# Mutating a minibinder against a thioesterase domain-containing protein

The target was a thioesterase domain-containing protein from Alphaproteobacteria.

Target sequence: MSAQDGRPDIPAPFNALLGVRFVSWSGGKAELRLPIGRDHLNGAFSVHGGVYATMLDNAVTFCASYAGDGRPGHRCLTLSLTTSFVAPAAEGDTLTARARIVGGGRKLVFVQGEIFNQDGHHLAHGDAVIKRLAPPS

Starting binder sequence: MEEQLSKLQGYLSALRNGDTGVVQSAISTLEEAIVKLAGEDPTNARQFKRALKVVPARGDIDDFIELVGMMVSKLEEVIARNN

A model of the two together, with the target as the first chain:
């Protein structure tokens, strides 16, 4: 994953391992997608809770990182992520994570994320406190 | 809510001038403000509560000053909306 056209670099090793796809970002919003395969499943053959948490962490971080069209995003640090698991998902589903800024300031940002399946069913909710780091000089 | 705003404005000024002696008083007042805010903006009240658990513990005074300023702004917004 690269920062082509001002998109954020998805943190490469773990996101590449899972297959997370960047869809879009803008001021105060971000969207990601993940097609579910066998490697995402827990022992009950439902999507692993850690997959939801990873999707939410990426969505809220990309959301907070937006610095303007065509610009590299802020480096960000997740200070707190709380995940609520609402419903299961299965192999063959496609998860969509959407995040939005709900408060905060320039350096500390309050972000919420939600995960839906391909049918629009709500699967998970995340609340995050994100710190924007200064870009390297 | 106006009482907490007034106190936090004073603590914010003191903190910006390098007086870290007010940190514990500011934390206590932030906790009170979160309770008051929950009735008006429950989403942001929960987020401030999460931030208050982690920001002071990380020890970056500039981040703490930011958090106090964020609450001051939120309380000003809510008070203005209700008047």
């Amino acid at each position: 994953m690269s920062a082509q056209d001002g998109r954020p670099d998805i943190p490469a090793p773990f996101n590449a391992l899972l297959g997370v796809r960047f869809v879009s970002w803008s001021g105060g919003k971000a969207e990601l997608r993940l097609p579910i395969g066998r490697d995402h499943l827990n022992g009950a053959f439902s999507v692993h809770g850690g997959v939801y948490a990873t999707m939410l962490d990426n969505a809220v971080t990309f959301c907070a990182s937006y610095a303007g069209d065509g610009r590299p995003g802020h480096r960000c640090l997740t200070l707190s992520l709380t995940t609520s698991f609402v419903a299961p998902a299965a192999e063959g589903d496609t998860l969509t994570a959407r995040a939005r800024i709900v408060g905060g300031g320039r350096k500390l940002v309050f972000v919420q994320g939600e995960i839906f399946n391909q049918d629009g069913h709500h699967l998970a909710h995340g609340d995050a406190v994100i710190k924007r780091l200064a870009p390297p000089s | 809510m106006e009482e907490q705003l007034s106190k936090l404005q004073g603590y914010l000024s003191a903190l910006r001038n390098g007086d870290t002696g007010v940190v514990q008083s500011a934390i206590s007042t932030l906790e009170e403000a979160i309770v008051k805010l929950a009735g008006e903006d429950p989403t942001n009240a929960r987020q401030f509560k999460r931030a208050l658990k982690v920001v002071p513990a990380r020890g970056d005074i500039d981040d703490f000053i930011e958090l106090v300023g964020m609450m001051v702004s939120k309380l000003e917004e809510v008070i203005a909306r209700n008047n």

All structures and binding outcomes described here were predicted by computation, and none was measured in an assay.

## 1. Positions 46, 48 and 70

The first variant changed the binder's R to S at position 46, F to L at 48 and M to T at 70. It scored level with the start, which remained the working design. Neither residue at 46 steadily touched the target, and L48 still met target F110. The shorter T70 kept target G104 and F110 but lost G105 and L108, at no evident net cost.

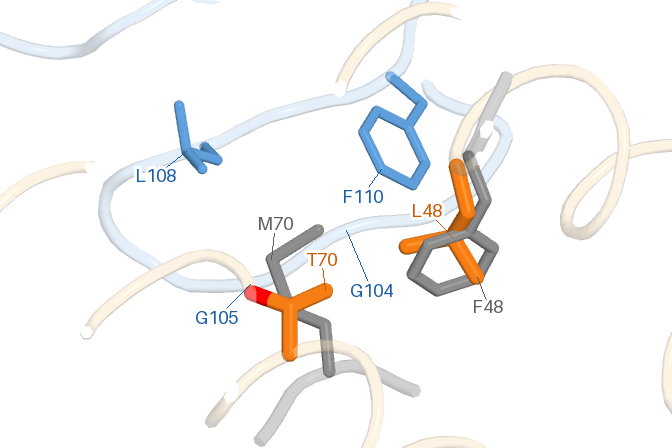
M70T and F48L near G104, G105, L108 and F110, with old side chains gray, new ones orange and target residues blue. These views use one predicted model apiece and draw its polar contacts as dashes; the discussion ignores those that don't recur across predictions.

## 2. Positions 44 and 50

With N to D at position 44 and R to Q at 50, predicted affinity increased, and this became the working design. D44 lost a hydrogen bond to the target's V102 backbone. Q50 traded arginine's salt bridge to target D127 and hydrogen bond to T82 for hydrogen bonds to S80 and the D127 backbone, while resting against V129. The shorter amide may have fitted these strands better.

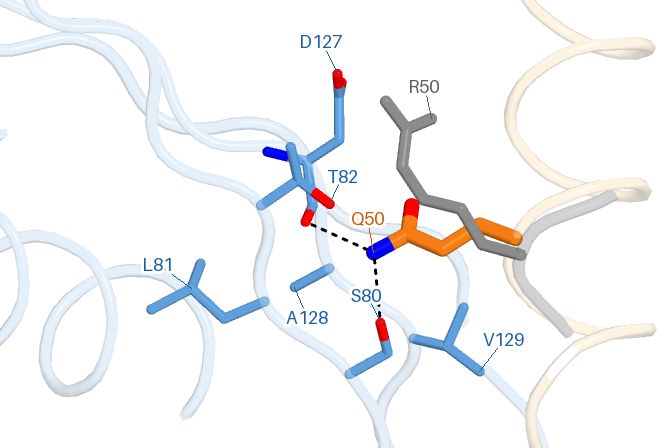
R50Q beside target S80, T82, D127 and V129.

## 3. Positions 50, 60 and 67

Combining Q to K at position 50, D to E at 60 and L to Y at 67 made the modelled interface deteriorate sharply. K50 bonded to target T82 but gave up glutamine's hydrogen bonds, and E60 lost the salt bridge to target K131. Y67, like leucine, only grazed target L108. Either polar loss could have contributed.

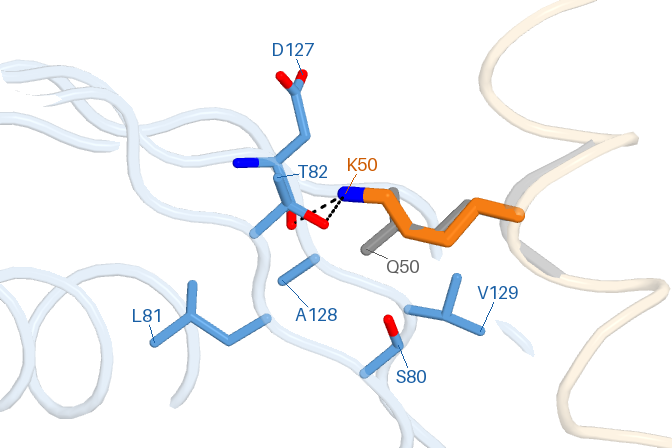
Q50K beside target S80, T82 and D127.

## 4. Positions 50 and 58

A variant with Q to L at position 50 and R to M at 58 scored below the working design. L50, whose side chain cannot form hydrogen bonds, made only faint contact. M58 lay against target L79 and K131 and removed a positive charge near that lysine, but any relief was apparently insufficient.

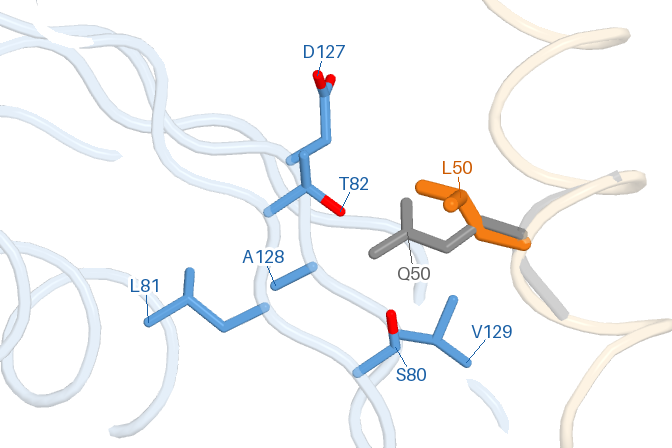
Q50L beside target S80, D127 and V129.

## 5. Positions 58 and 66

The predicted effect of R to L at position 58 and E to Q at 66 was strongly negative. L58 still touched target L79. Q66 kept a hydrogen bond to the target's L108 backbone but lost those to R106 and K107. A looser hold on that loop was one possible cause, and losing the arginine another.

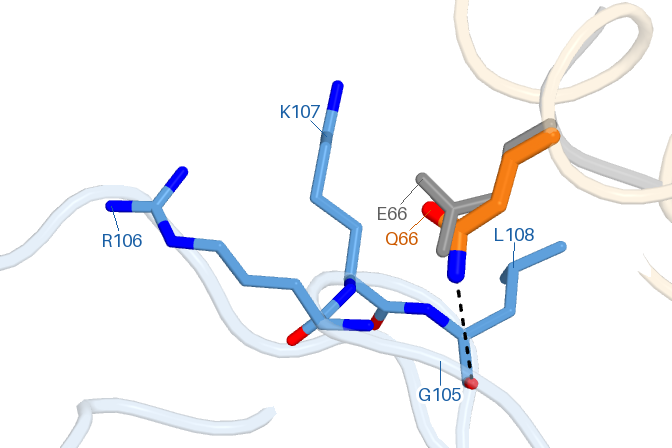
E66Q near target R106, K107 and L108.

## 6. Positions 51, 62 and 66

Changing A to M at position 51, D to E at 62 and E to R at 66 left a design far less likely to bind, by the model. It could not be placed reliably on the target. Methionine may have crowded the space by target F110 and V129, or R66 may have repelled target K107, which binder D62 had only brushed.

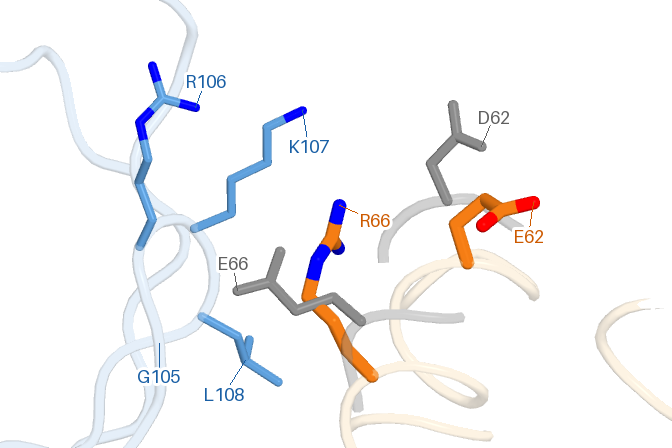
E66R and D62E with target R106, K107 and L108.

## 7. Positions 24, 31 and 50

After Q to E at position 24, E to N at 31 and Q to R at 50, predicted affinity decreased. The first two sites, on helix 2, had no lasting target contact. R50 regained its salt bridge to target D127, but glutamine's hydrogen bonds vanished, as did a bridge from binder R46 to D127. This supported a preference for glutamine without isolating it.

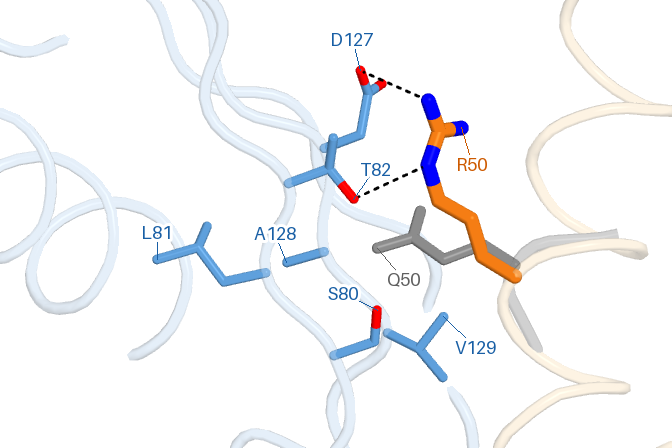
Q50R beside target S80, T82 and D127.

## 8. Positions 50 and 66

Pairing Q to K at position 50 with E to G at 66 gave a variant that scored far below the working design. No dependable bound arrangement emerged. Both replaced residues had bonded to the target's backbone, and glycine may also have destabilized the binder's helix 4.

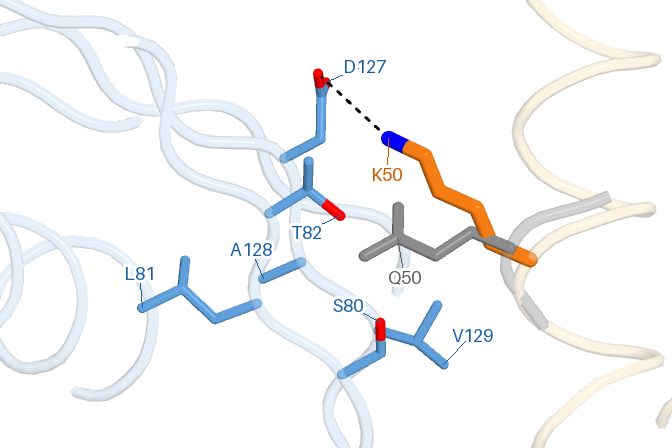
Q50K with target S80, D127 and V129.

## 9. Positions 48, 58 and 67

With F to N at position 48, R to E at 58 and L to K at 67, predicted affinity decreased steeply. The binder's placement became uncertain. The old residues had met target F110, L79 and, lightly, L108, respectively, so lost nonpolar packing was a plausible explanation.

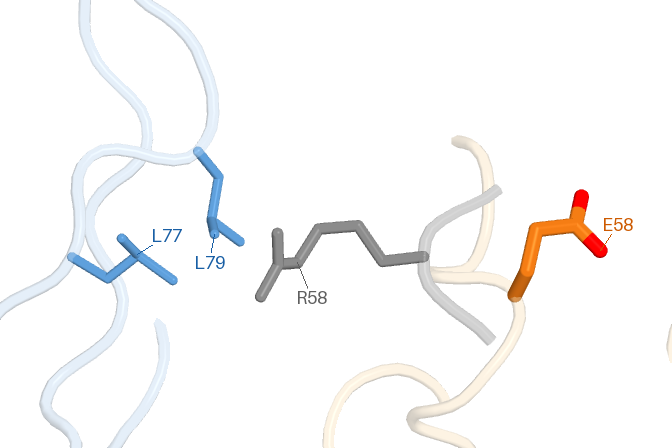
R58E near target L77 and L79, with the variant superimposed on the earlier design's pose.

## 10. Positions 44 and 55

Mutating D to M at position 44 and V to W at 55 had a large negative predicted effect. M44 gained packing against target V102 and F110, while W55 lost valine's light contact with target L79 and L108. Binder Q50 also lost much of its hold, suggesting that the added bulk disturbed the seating of helix 3.

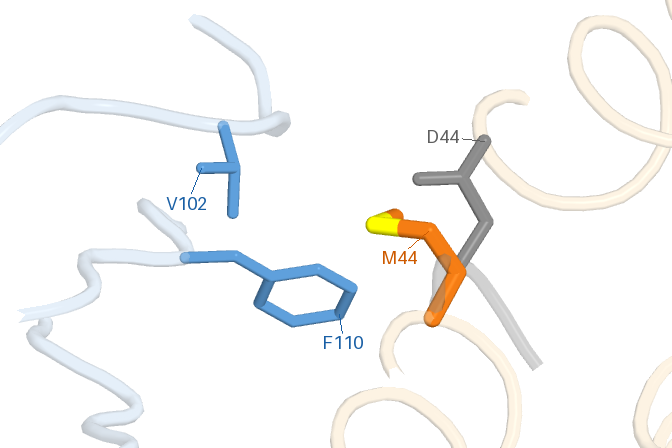
D44M near target V102 and F110.

## 11. Positions 47 and 53

With Q to L at position 47 and K to D at 53, the modelled interface improved, and both mutations entered the working design. L47 gave up contact with target V102 and a hydrogen bond to the A128 backbone, settling against F110, D127 and A128. Position 53 had no stable contact before or after. Nonpolar packing at 47 therefore seemed the likelier cause, although a longer-range charge effect remained possible.

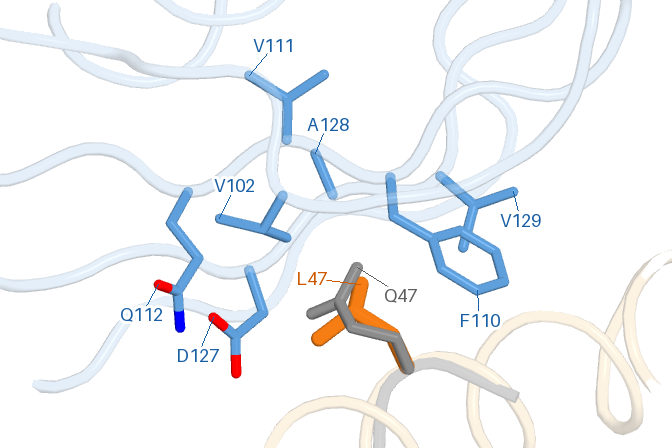
Q47L among target V102, F110, D127 and A128.

## 12. Positions 66 and 70

Introducing E to D at position 66 and M to Q at 70 left predicted affinity about the same, and neither was kept. The shorter D66 still touched target K107 but lost its backbone hydrogen bonds. Q70 left target F110 and bonded to the backbones of G105 and L108, perhaps compensating.

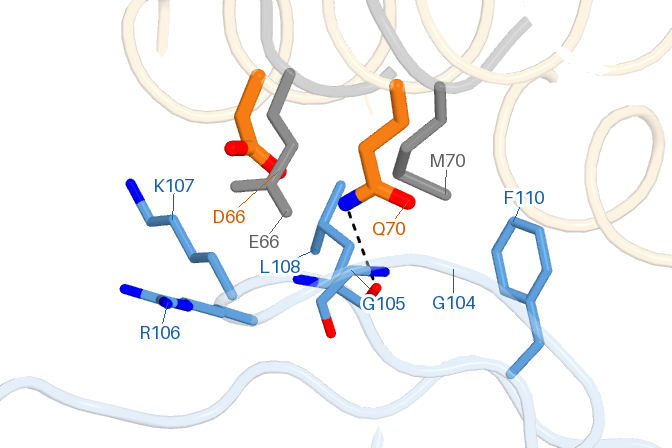
M70Q and E66D near target G105, K107, L108 and F110.

## 13. Positions 10 and 47

The variant with G to K at position 10 and L to F at 47 scored on a par with the working design and was set aside. Position 10 stayed out of the interface. F47 additionally reached target V102, V111 and Q112, while binder A51 lost target F110. Broader contact thus brought no net gain.

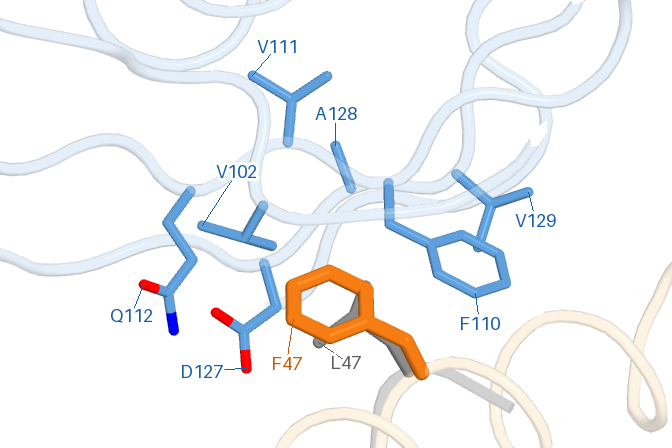
L47F among target V102, F110, V111 and Q112.

## 14. Positions 28, 47 and 70

Together, S to N at position 28, L to Y at 47 and M to L at 70 had a neutral predicted effect and were not adopted. Position 28 had no consistent target partner. Y47 added a hydrogen bond to target D127, whereas L70 retained only target G104. Gains and losses may have cancelled.

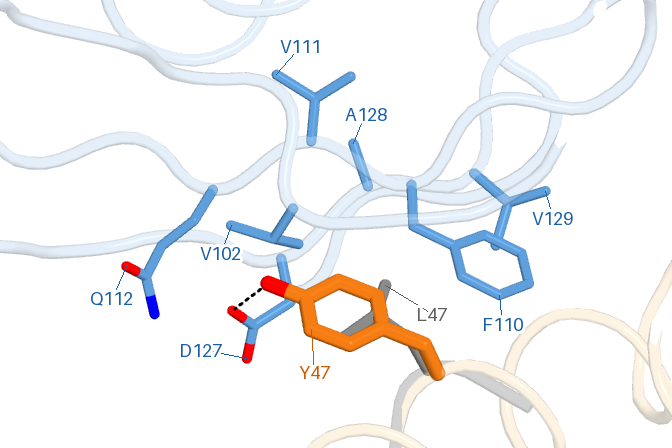
L47Y among target V102, F110 and D127.

## 15. Positions 51 and 67

With A to V at position 51 and L to A at 67, the binder was about as likely to bind, by the model, so the working design stood. V51 met target F110 and V129 as alanine had, suggesting room for modest growth. Position 67 still only skimmed target L108.

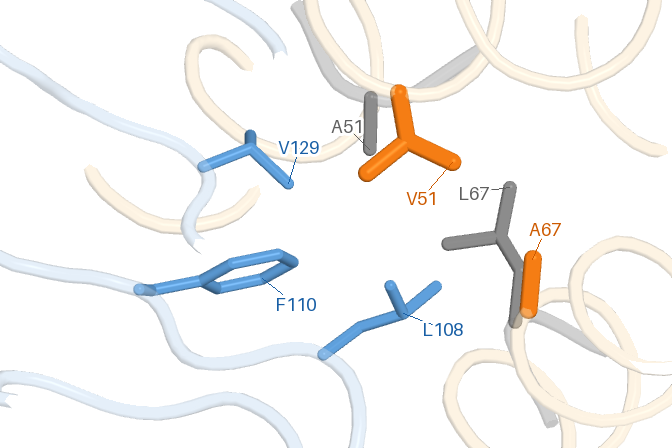
A51V and L67A near target L108, F110 and V129.

## 16. Positions 44, 56 and 70

A variant with D to N at position 44, P to V at 56 and M to Q at 70 scored above the working design and replaced it. N44 restored the hydrogen bond to the target's V102 backbone. Q70 lost target G104 and F110 but bonded to the L108 backbone, while binder E66 lost its bonds to the target loop. V56 made no persistent contact, though removing proline may have steadied helix 3. Q70 had brought no gain alongside D66, and no single mutation could be credited here.

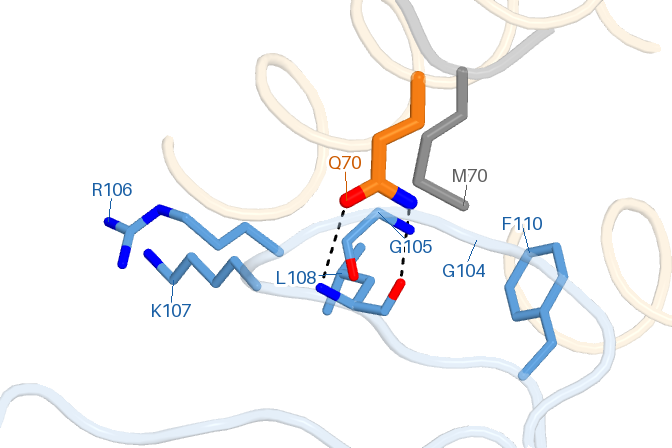
M70Q near target G104, G105, L108 and F110.

## 17. Positions 48 and 66

Changing F to I at position 48 and E to I at 66 left predicted affinity essentially unchanged, and neither was retained. I48 preserved contact with target F110, and I66 with target K107 and L108. In this background, position 66 apparently needed no negative charge.

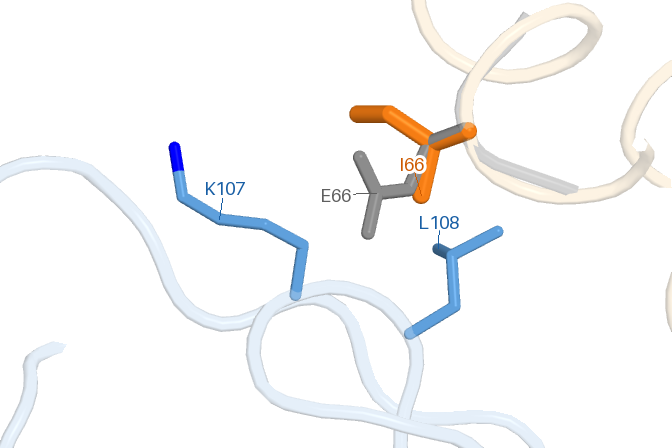
E66I beside target K107 and L108.

## The resulting design and the target's preferences

Variant 16 was the best design, scoring far above the start with a confidently modelled interface. Its net mutations were Q to L at position 47, R to Q at 50, K to D at 53, P to V at 56 and M to Q at 70.

Final binder sequence: MEEQLSKLQGYLSALRNGDTGVVQSAISTLEEAIVKLAGEDPTNARLFKQALDVVVARGDIDDFIELVGQMVSKLEEVIARNN

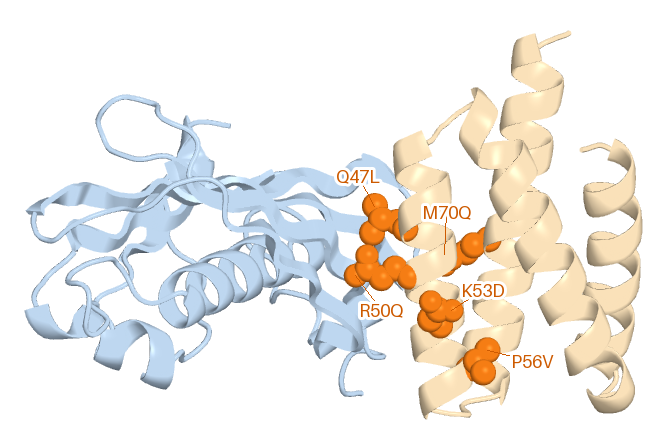
The final complex, with the target pale blue, the binder pale orange and side chains differing from the start as orange spheres.

On binder helix 3, the predictions favored nonpolar side chains facing target F110, V129 and L79: leucine or an aromatic at 47, phenylalanine, leucine or isoleucine at 48, and a small residue at 51, alongside the unvaried V54. They also favored amides at 44, 50 and 70 that bonded to the target's backbone, although 70 accepted other residues. Binder D60 and D63 paired with target K131, and binder R46 with target D127.

The predictions argued against replacing binder Q50, R58 or D60, against large residues at 51 and 55, and against asparagine at 48 or arginine or glycine at 66. Each of these cautions came from combined mutations, so it remained an inference.